A lone arginine stands out on a largely hydrophobic stretch of β-strands in LSm5, a U6 snRNA-associated Sm-like protein from Saccharomycetales yeasts. This surface is the target for a nanobody of 118 residues. Every structure and binding outcome described here is computed, and none has been measured.

Target sequence: MSLPDVLPLEVIDKTINQPVWIILQSNREFTGTLVGFDDFVNVIIDDAKEYIVNDNGENELVMEHHGRLLLSGGNINMLVPGGKKDI

Starting nanobody sequence: QVQLVQSGGGLVQAGGSLRLSCAASVRLSSIMLIGWYRQAPGKQRELVADILFNGRPTYADSGKGRFTISRDNAKNTVYLQMNRLKPEDTAVYYCHALLSDKEGKSAWGQGTQVTVSS

Backbone model:
């Protein structure tokens, strides 16, 4: 991490072992504990809860994942440190 | 399809050491996370240790300070060195890998028994 403006990776690194909210480019979202990530922002989250966003903009829980789950960076729109407080 | 072939394990007296091996049929660079779970009779499968592609390890509390995970990229093999073994470490140990793809594709090894006698 020696690039002048690699602030997103530095922020993501500080989120390791903490809650995270991940918004995919689709209507799918995840919450869980960030375990690790690579330079392409492929991420591994622990004990993830998977949501879909319905037509009213509300999150509906569709699955609870137990253990490690890998999410491809190519599908991620946004990664929010701290998780999502309302869900 | 990725295959994980385990070796090592067996019977050891308390205080002893064992090294578990897990050889992958693909290069470790194509595996984002690889490590070990264990399952004792009547218990749920639990993480023991895993290691990211970049070499960063994670250890469960049960083995922290006693277990060391490492990898040899040339041999496509991950090792779990288990020292100062206790009877509570008796379990079947499974190698597990998460591959770099969108669906979280994974593979499990066949399992190896570790028995620690008092």
């Amino acid at each position: 991490m020696s690039l002048p403006d690699v602030l997103p990776l530095e922020v993501i690194d500080k989120t390791i072992n903490q809650p995270v909210w991940i918004i995919l480019q689709s209507n799918r979202e995840f919450t869980g504990t960030l375990v690790g990530f690579d330079d392409f922002v492929n991420v591994i989250i622990d004990d993830a809860k998977e949501y879909i966003v319905n037509d009213n903009g509300e999150n509906e829980l569709v699955m609870e994942h137990h253990g490690r789950l890998l999410l491809s960076g190519g599908n991620i729109n946004m990664l929010v440190p701290g998780g999502k407080k309302d869900i | 399809q990725v295959q994980l072939v385990q070796s090592g394990g067996g019977l050891v007296q308390a205080g002893g050491s064992l090294r578990l091996s897990c050889a992958a049929s693909v290069r470790l660079s194509s595996i984002m996370l690889i490590g070990w779970y264990r399952q004792a009779p009547g218990k749920q499968r639990e993480l023991v240790a895993d290691i990211l592609f970049n070499g960063r390890p994670t250890y469960a509390d049960s083995g922290k300070g006693r277990f060391t995970i490492s990898r040899d990229n040339a041999k496509n093999t991950v090792y779990l060195q288990m020292n100062r073994l206790k009877p509570e470490d008796t379990a079947v140990y499974y190698c597990h890998a998460l591959l770099s793809d969108k669906e979280g594709k994974s593979a499990w090894g066949q399992g190896t028994q570790v028995t620690v006698s008092s």

Residues are numbered sequentially along each chain, without an antibody numbering scheme. The arginine is the target's Arg68, and it forms a salt bridge with the binder's Asp50. The binder's Met32 lies across the target's Phe37, Asp38, Asn42, Val43, Ile44 and Leu70. Each trial mutates the incumbent, the best design so far, and is compared with it.

## Trial 1: positions 52 and 53

In CDR2, p.Leu52Phe + p.Phe53Asn replaces a leucine resting on the target's Gly36 and a phenylalanine lying against its Phe37 and Asp38. Predicted binding is reduced, and the starting design stays. The variant has no reliable docked position, so neither its contacts nor the responsible mutation can be identified.

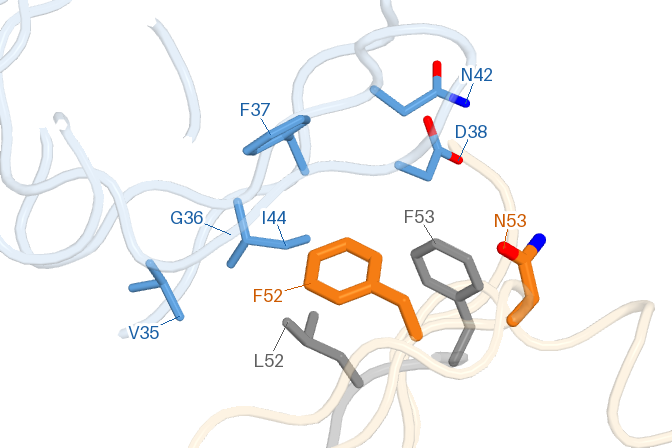
Close-up of p.Leu52Phe + p.Phe53Asn near the target's Gly36, Phe37 and Asp38, with old side chains gray, new ones orange and target residues blue. These views use one predicted model apiece and draw its polar contacts as dashes; only those that persist from model to model count as bonds in the text.

## Trial 2: position 52

The same leucine over the target's Gly36 changes alone in p.Leu52Arg. The result is reduced predicted binding, and the mutation is dropped. No dependable complex emerges, plausibly because a long, charged side chain is costly to bury against a nonpolar patch.

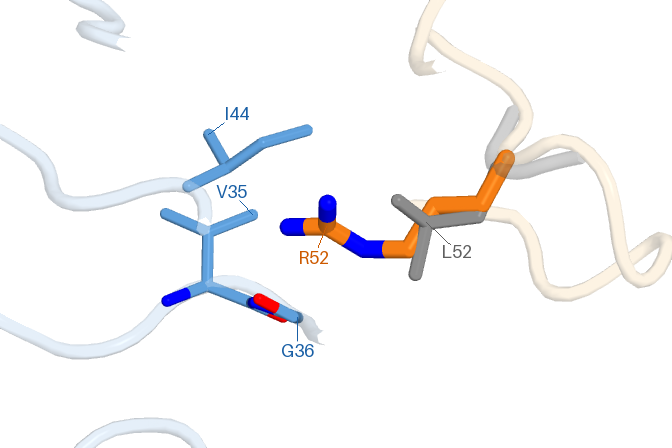
p.Leu52Arg, laid onto the incumbent's pose, beside the target's Val35, Gly36 and Ile44.

## Trial 3: positions 52 and 104

With p.Leu52Phe + p.Gly104Pro, the leucine on the target's Gly36 changes alongside a CDR3 glycine that grazes the target's Leu70. Predicted binding improves, and both mutations enter the incumbent.

Phe52 covers the target's Gly36, Phe37 and Ile44, while Pro104 makes no lasting contact. The binder's Arg56 gains a hydrogen bond to the backbone of the target's Val35, and its Leu98 meets the target's Ile44 and Leu70. The ring may fill the space above Gly36, or proline may stiffen CDR3; this trial cannot separate the two.

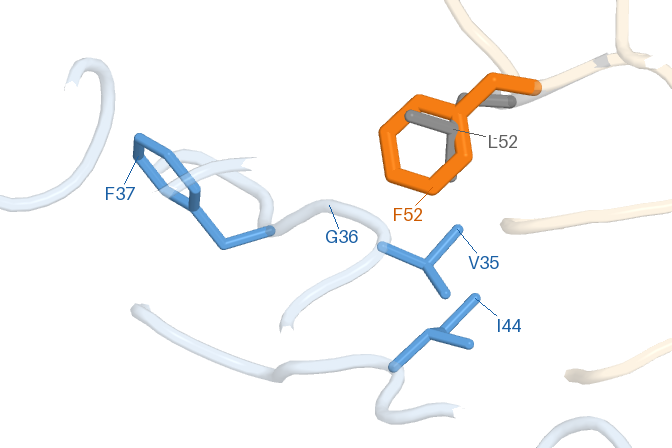
p.Leu52Phe with the target's Val35, Gly36, Phe37 and Ile44.

## Trial 4: positions 50 and 53

Next, p.Asp50Asn + p.Phe53Leu alters the salt-bridge partner of the target's Arg68 and the ring now touching its Asp38. Predicted binding is greatly reduced, so both are discarded. The complex becomes uncertain. Asparagine resembles aspartate but lacks its charge, making the loss of the ion pair a likely cause, though Leu53 may contribute.

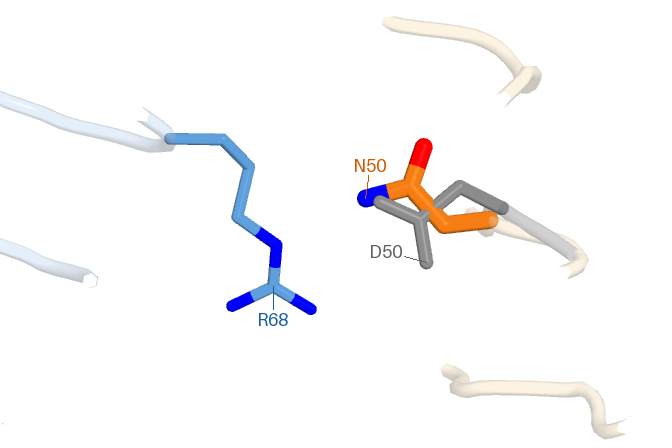
p.Asp50Asn, overlaid on the incumbent's pose, with the target's Arg68.

## Trial 5: positions 52 and 98

In p.Phe52Asp + p.Leu98Phe, the outgoing phenylalanine covers the target's Gly36, Phe37 and Ile44, and the outgoing CDR3 leucine touches its Ile44, Arg68 and Leu70. The pair sharply reduces predicted binding and is not kept. No trustworthy arrangement is found. Asp52 is the chemical suspect, since it would put a charge on a nonpolar surface.

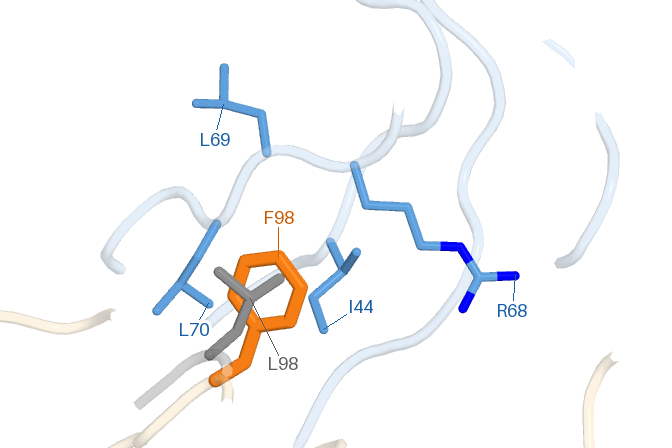
p.Leu98Phe near the target's Ile44, Arg68 and Leu70.

## Trial 6: positions 53 and 100

Two positive charges arrive with p.Phe53Lys + p.Ser100Arg, replacing residues that touch the target's Asp38 and Asn42, respectively. Predicted binding is much reduced, and the incumbent stands. The variant cannot be placed with confidence. Although Asp38 offers an opposite charge, these long side chains may lack the room or geometry to use it.

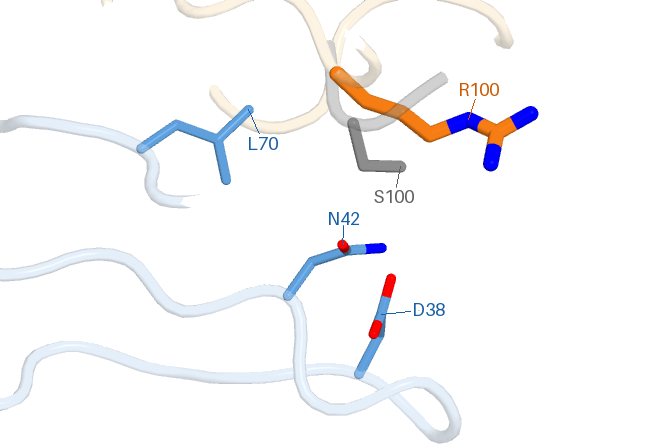
p.Ser100Arg among the target's Asp38, Asn42 and Leu70.

## Trial 7: position 52

The reversion p.Phe52Leu removes the ring from the target's Gly36, Phe37 and Ile44. Predicted binding is essentially unchanged, and the incumbent keeps Phe52.

Leu52 only brushes the target's Val35, Gly36 and Ile44. The binder's Arg56 loses its backbone hydrogen bond, while its Phe53 regains the target's Phe37. This variant differs from the start only by Pro104, so the proline probably supplied most of the gain in trial 3.

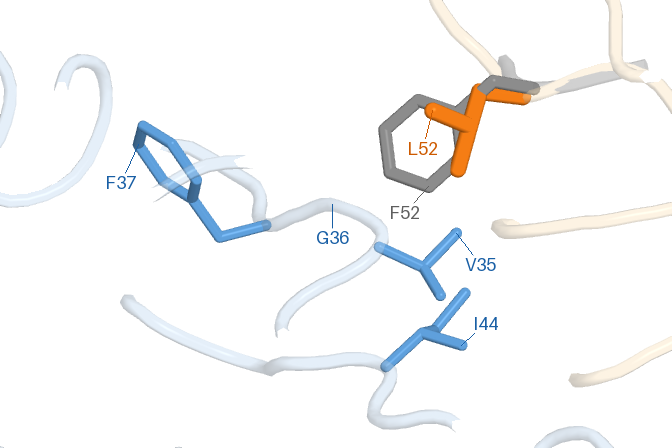
p.Phe52Leu with the target's Val35, Gly36, Phe37 and Ile44.

## Trial 8: positions 53 and 100

The pair p.Phe53Ile + p.Ser100Leu puts aliphatic side chains where phenylalanine meets the target's Asp38 and serine meets its Asn42. A large reduction in predicted binding follows, and neither is retained. The docking is unreliable. Branched, greasy groups may suit this polar edge poorly, though either mutation could be responsible.

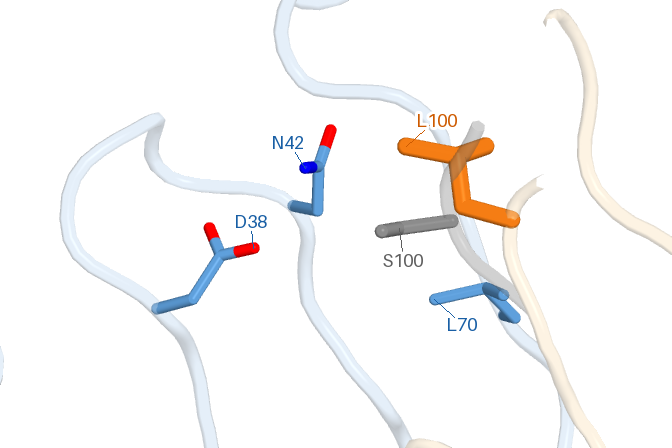
p.Ser100Leu near the target's Asp38, Asn42 and Leu70.

## Trial 9: positions 33 and 98

Both leucines in p.Leu33Tyr + p.Leu98Gln contact the target's Ile44 and Arg68, with Leu98 also reaching its Leu70. Predicted binding is strongly reduced, leaving the incumbent in place. No convincing complex forms. A polar glutamine might cover Ile44 and Leu70 poorly, but its effect is not isolated.

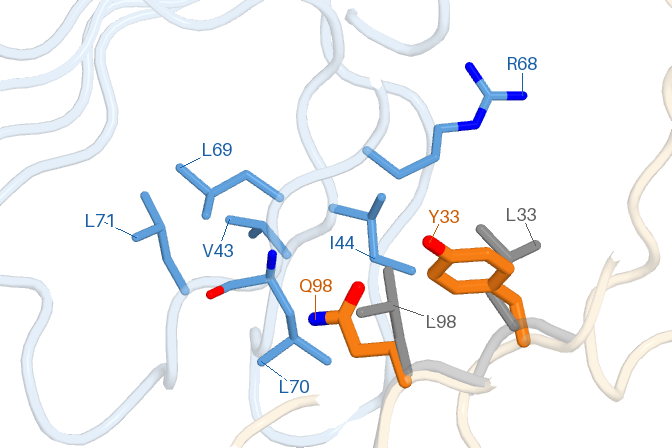
p.Leu33Tyr + p.Leu98Gln, superimposed on the incumbent's pose, around the target's Ile44, Arg68 and Leu70.

## Trial 10: positions 52 and 99

Here p.Phe52Trp + p.Leu99Asn enlarges the ring over the target's Gly36, Phe37 and Ile44 and replaces a leucine that skims its Leu70. Predicted binding is heavily reduced, and the pair is set aside. The binding mode is unresolved. Tryptophan may be too bulky, or asparagine may unsettle CDR3.

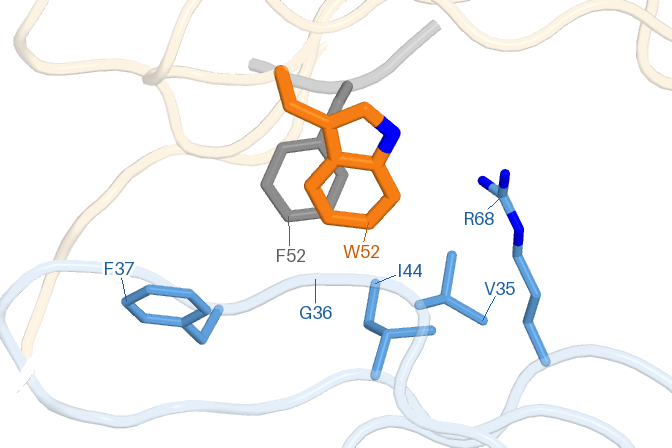
p.Phe52Trp near the target's Gly36, Phe37 and Ile44.

## Trial 11: positions 53 and 98

The combination p.Phe53Asn + p.Leu98Phe removes a ring beside the target's Asp38 and replaces the leucine against its Ile44, Arg68 and Leu70. This variant improves predicted binding and becomes the incumbent.

Phe98 keeps the leucine's partners, perhaps covering them more fully, while Asn53 has no stable contact. The binder's Ser100 moves from the target's Asn42 to hydrogen-bond with its Asp38, and the binder's Asp101 gains a backbone hydrogen bond with Asn42. The binder's Met32 and Lys105 lose the target's Leu70 and Ser72, respectively. CDR3 seems to have resettled, though neither mutation can take sole credit. Both appeared in rejected pairs, so context matters.

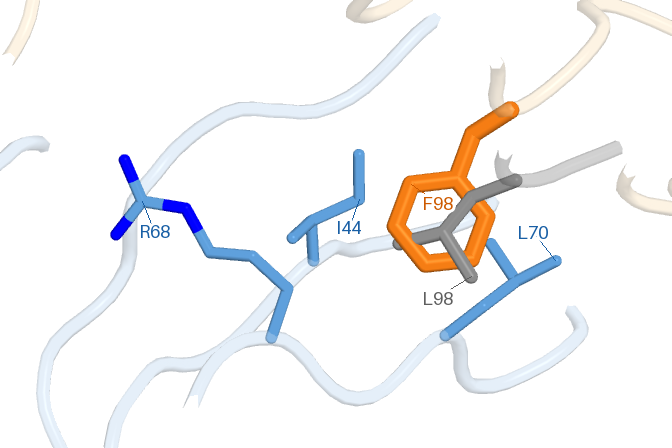
p.Leu98Phe against the target's Ile44, Arg68 and Leu70.

## Trial 12: positions 33 and 57

In p.Leu33Tyr + p.Pro57Thr, the CDR1 leucine now touches only the target's Ile44, and the CDR2 proline has no regular partner. Predicted binding is improved, and both are carried forward.

Tyr33 spans the target's Ile44 and Arg68, where an aromatic ring can suit both hydrocarbon and guanidinium. Thr57 makes no persistent contact but could help through loop shape. The result also points toward Gln98 as the problem in trial 9, although the background has changed.

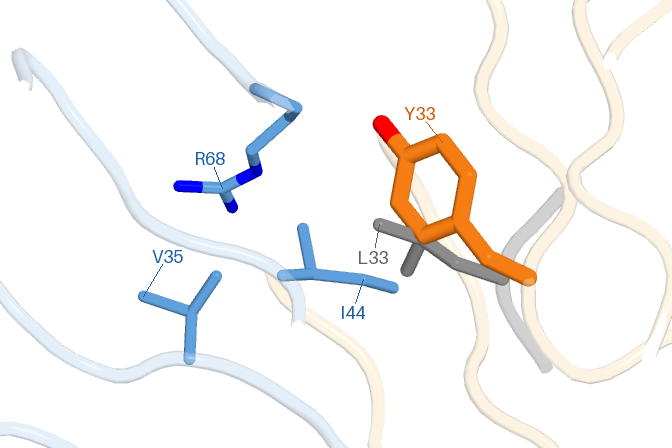
p.Leu33Tyr with the target's Val35, Ile44 and Arg68.

## Trial 13: position 55

The mutation p.Gly55Asp replaces a CDR2 glycine that has no consistent contact with the target. It leaves predicted binding about unchanged and is not adopted. Asp55 finds no partner either, which suggests that it faces solvent.

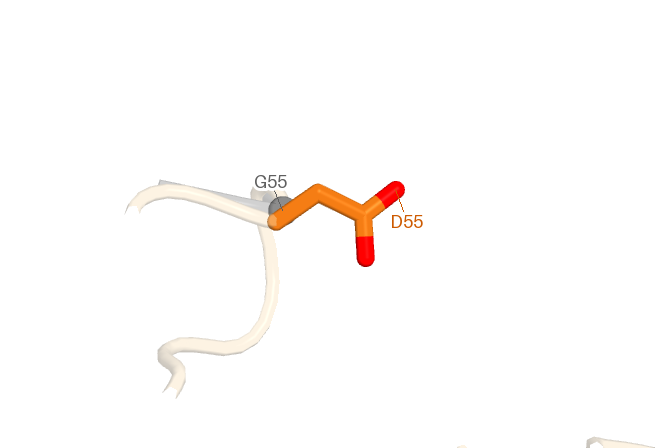
p.Gly55Asp, with no target residue near enough to draw.

## Trial 14: positions 98 and 100

With p.Phe98Tyr + p.Ser100Glu, a hydroxyl joins the ring on the target's Ile44, Arg68 and Leu70, and glutamate replaces the serine hydrogen-bonded to its Asp38. Predicted binding is severely reduced, so the incumbent remains. The variant has no well-defined placement. Glutamate would probably repel Asp38, and burying the hydroxyl could add a penalty.

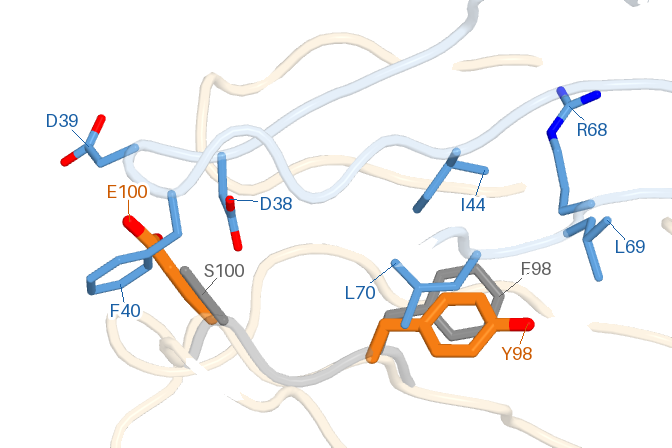
p.Phe98Tyr + p.Ser100Glu near the target's Asp38, Ile44, Arg68 and Leu70.

## Trial 15: positions 33 and 101

The pair p.Tyr33Asp + p.Asp101Thr changes the ring against the target's Ile44 and Arg68 and the residue sharing a backbone hydrogen bond with its Asn42. Predicted binding is reduced by a wide margin, and both are rejected. No credible complex results. Aspartate could attract Arg68 but would probably leave Ile44 poorly covered; Thr101 may also disturb CDR3.

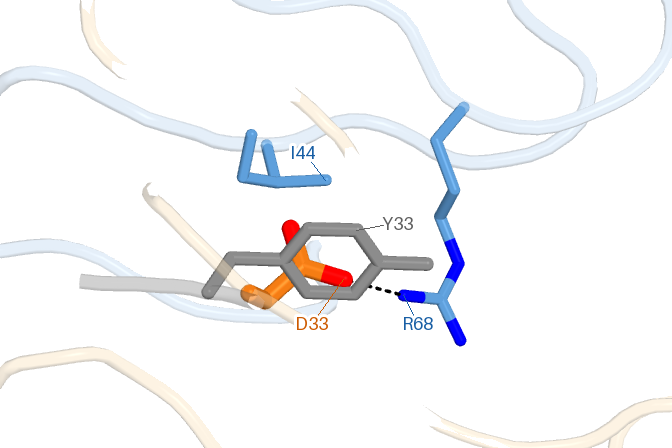
p.Tyr33Asp beside the target's Ile44 and Arg68.

## Trial 16: position 99

The mutation p.Leu99Ile swaps a CDR3 leucine, by now without sustained target contact, for its isomer. Improved predicted binding makes this the new incumbent.

Ile99 also stays clear of the target, but the binder's Asn53 gains a hydrogen bond to the backbone of the target's Phe37. The contacts at position 99 do not explain the gain; β-branching may subtly reshape the loop.

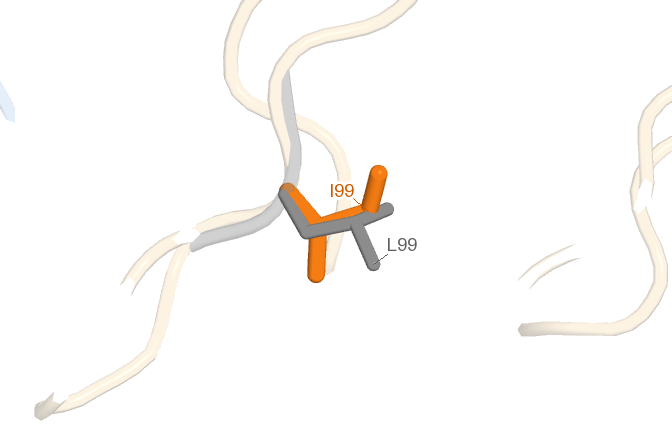
p.Leu99Ile, with no target residue within drawing range.

## What the target asks of a binder

The best design is that of trial 16, with greatly improved predicted binding over the start and a confidently modelled interface. It carries p.Leu33Tyr + p.Leu52Phe + p.Phe53Asn + p.Pro57Thr + p.Leu98Phe + p.Leu99Ile + p.Gly104Pro.

Final nanobody sequence: QVQLVQSGGGLVQAGGSLRLSCAASVRLSSIMYIGWYRQAPGKQRELVADIFNNGRTTYADSGKGRFTISRDNAKNTVYLQMNRLKPEDTAVYYCHAFISDKEPKSAWGQGTQVTVSS

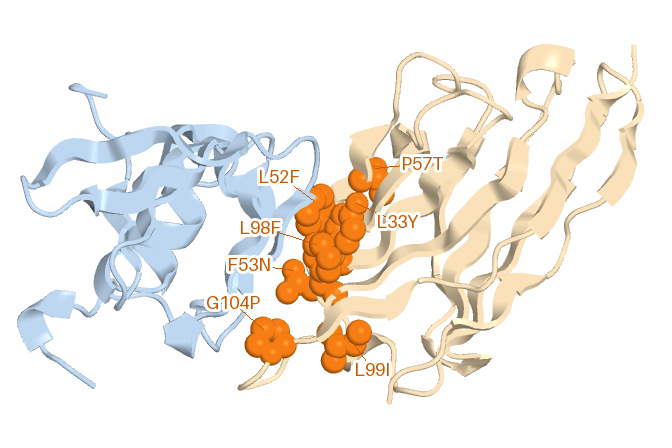
The final complex, with the target pale blue, the binder pale orange and side chains that differ from the start as orange spheres.

The predictions favor hydrophobic cover for the target's Ile44, supplied by the binder's Met32, Tyr33, Phe52 and Phe98, with either phenylalanine or leucine workable at 52. The target's Arg68 is served by the binder's Asp50 salt bridge, a hydrogen bond from Thr58, and the rings at 33 and 98.

Around this core, the predictions favor well-placed hydrogen bonds: the binder's Asn53 and Arg56 to the target's backbone at Phe37 and Val35, a small Ser100 to the target's Asp38, and Asp101 through a backbone bond with the target's Asn42. Loop shape appears to matter too, favoring isoleucine at binder position 99 and proline at 104, which ends up against the target's Asn42, Leu70 and Ser72.

The predictions disfavor arginine at binder position 52. On the weaker evidence of paired mutations, they also argue against neutralizing Asp50, placing aspartate at 33 or 52, tryptophan at 52 or polar groups at 98, and enlarging Ser100.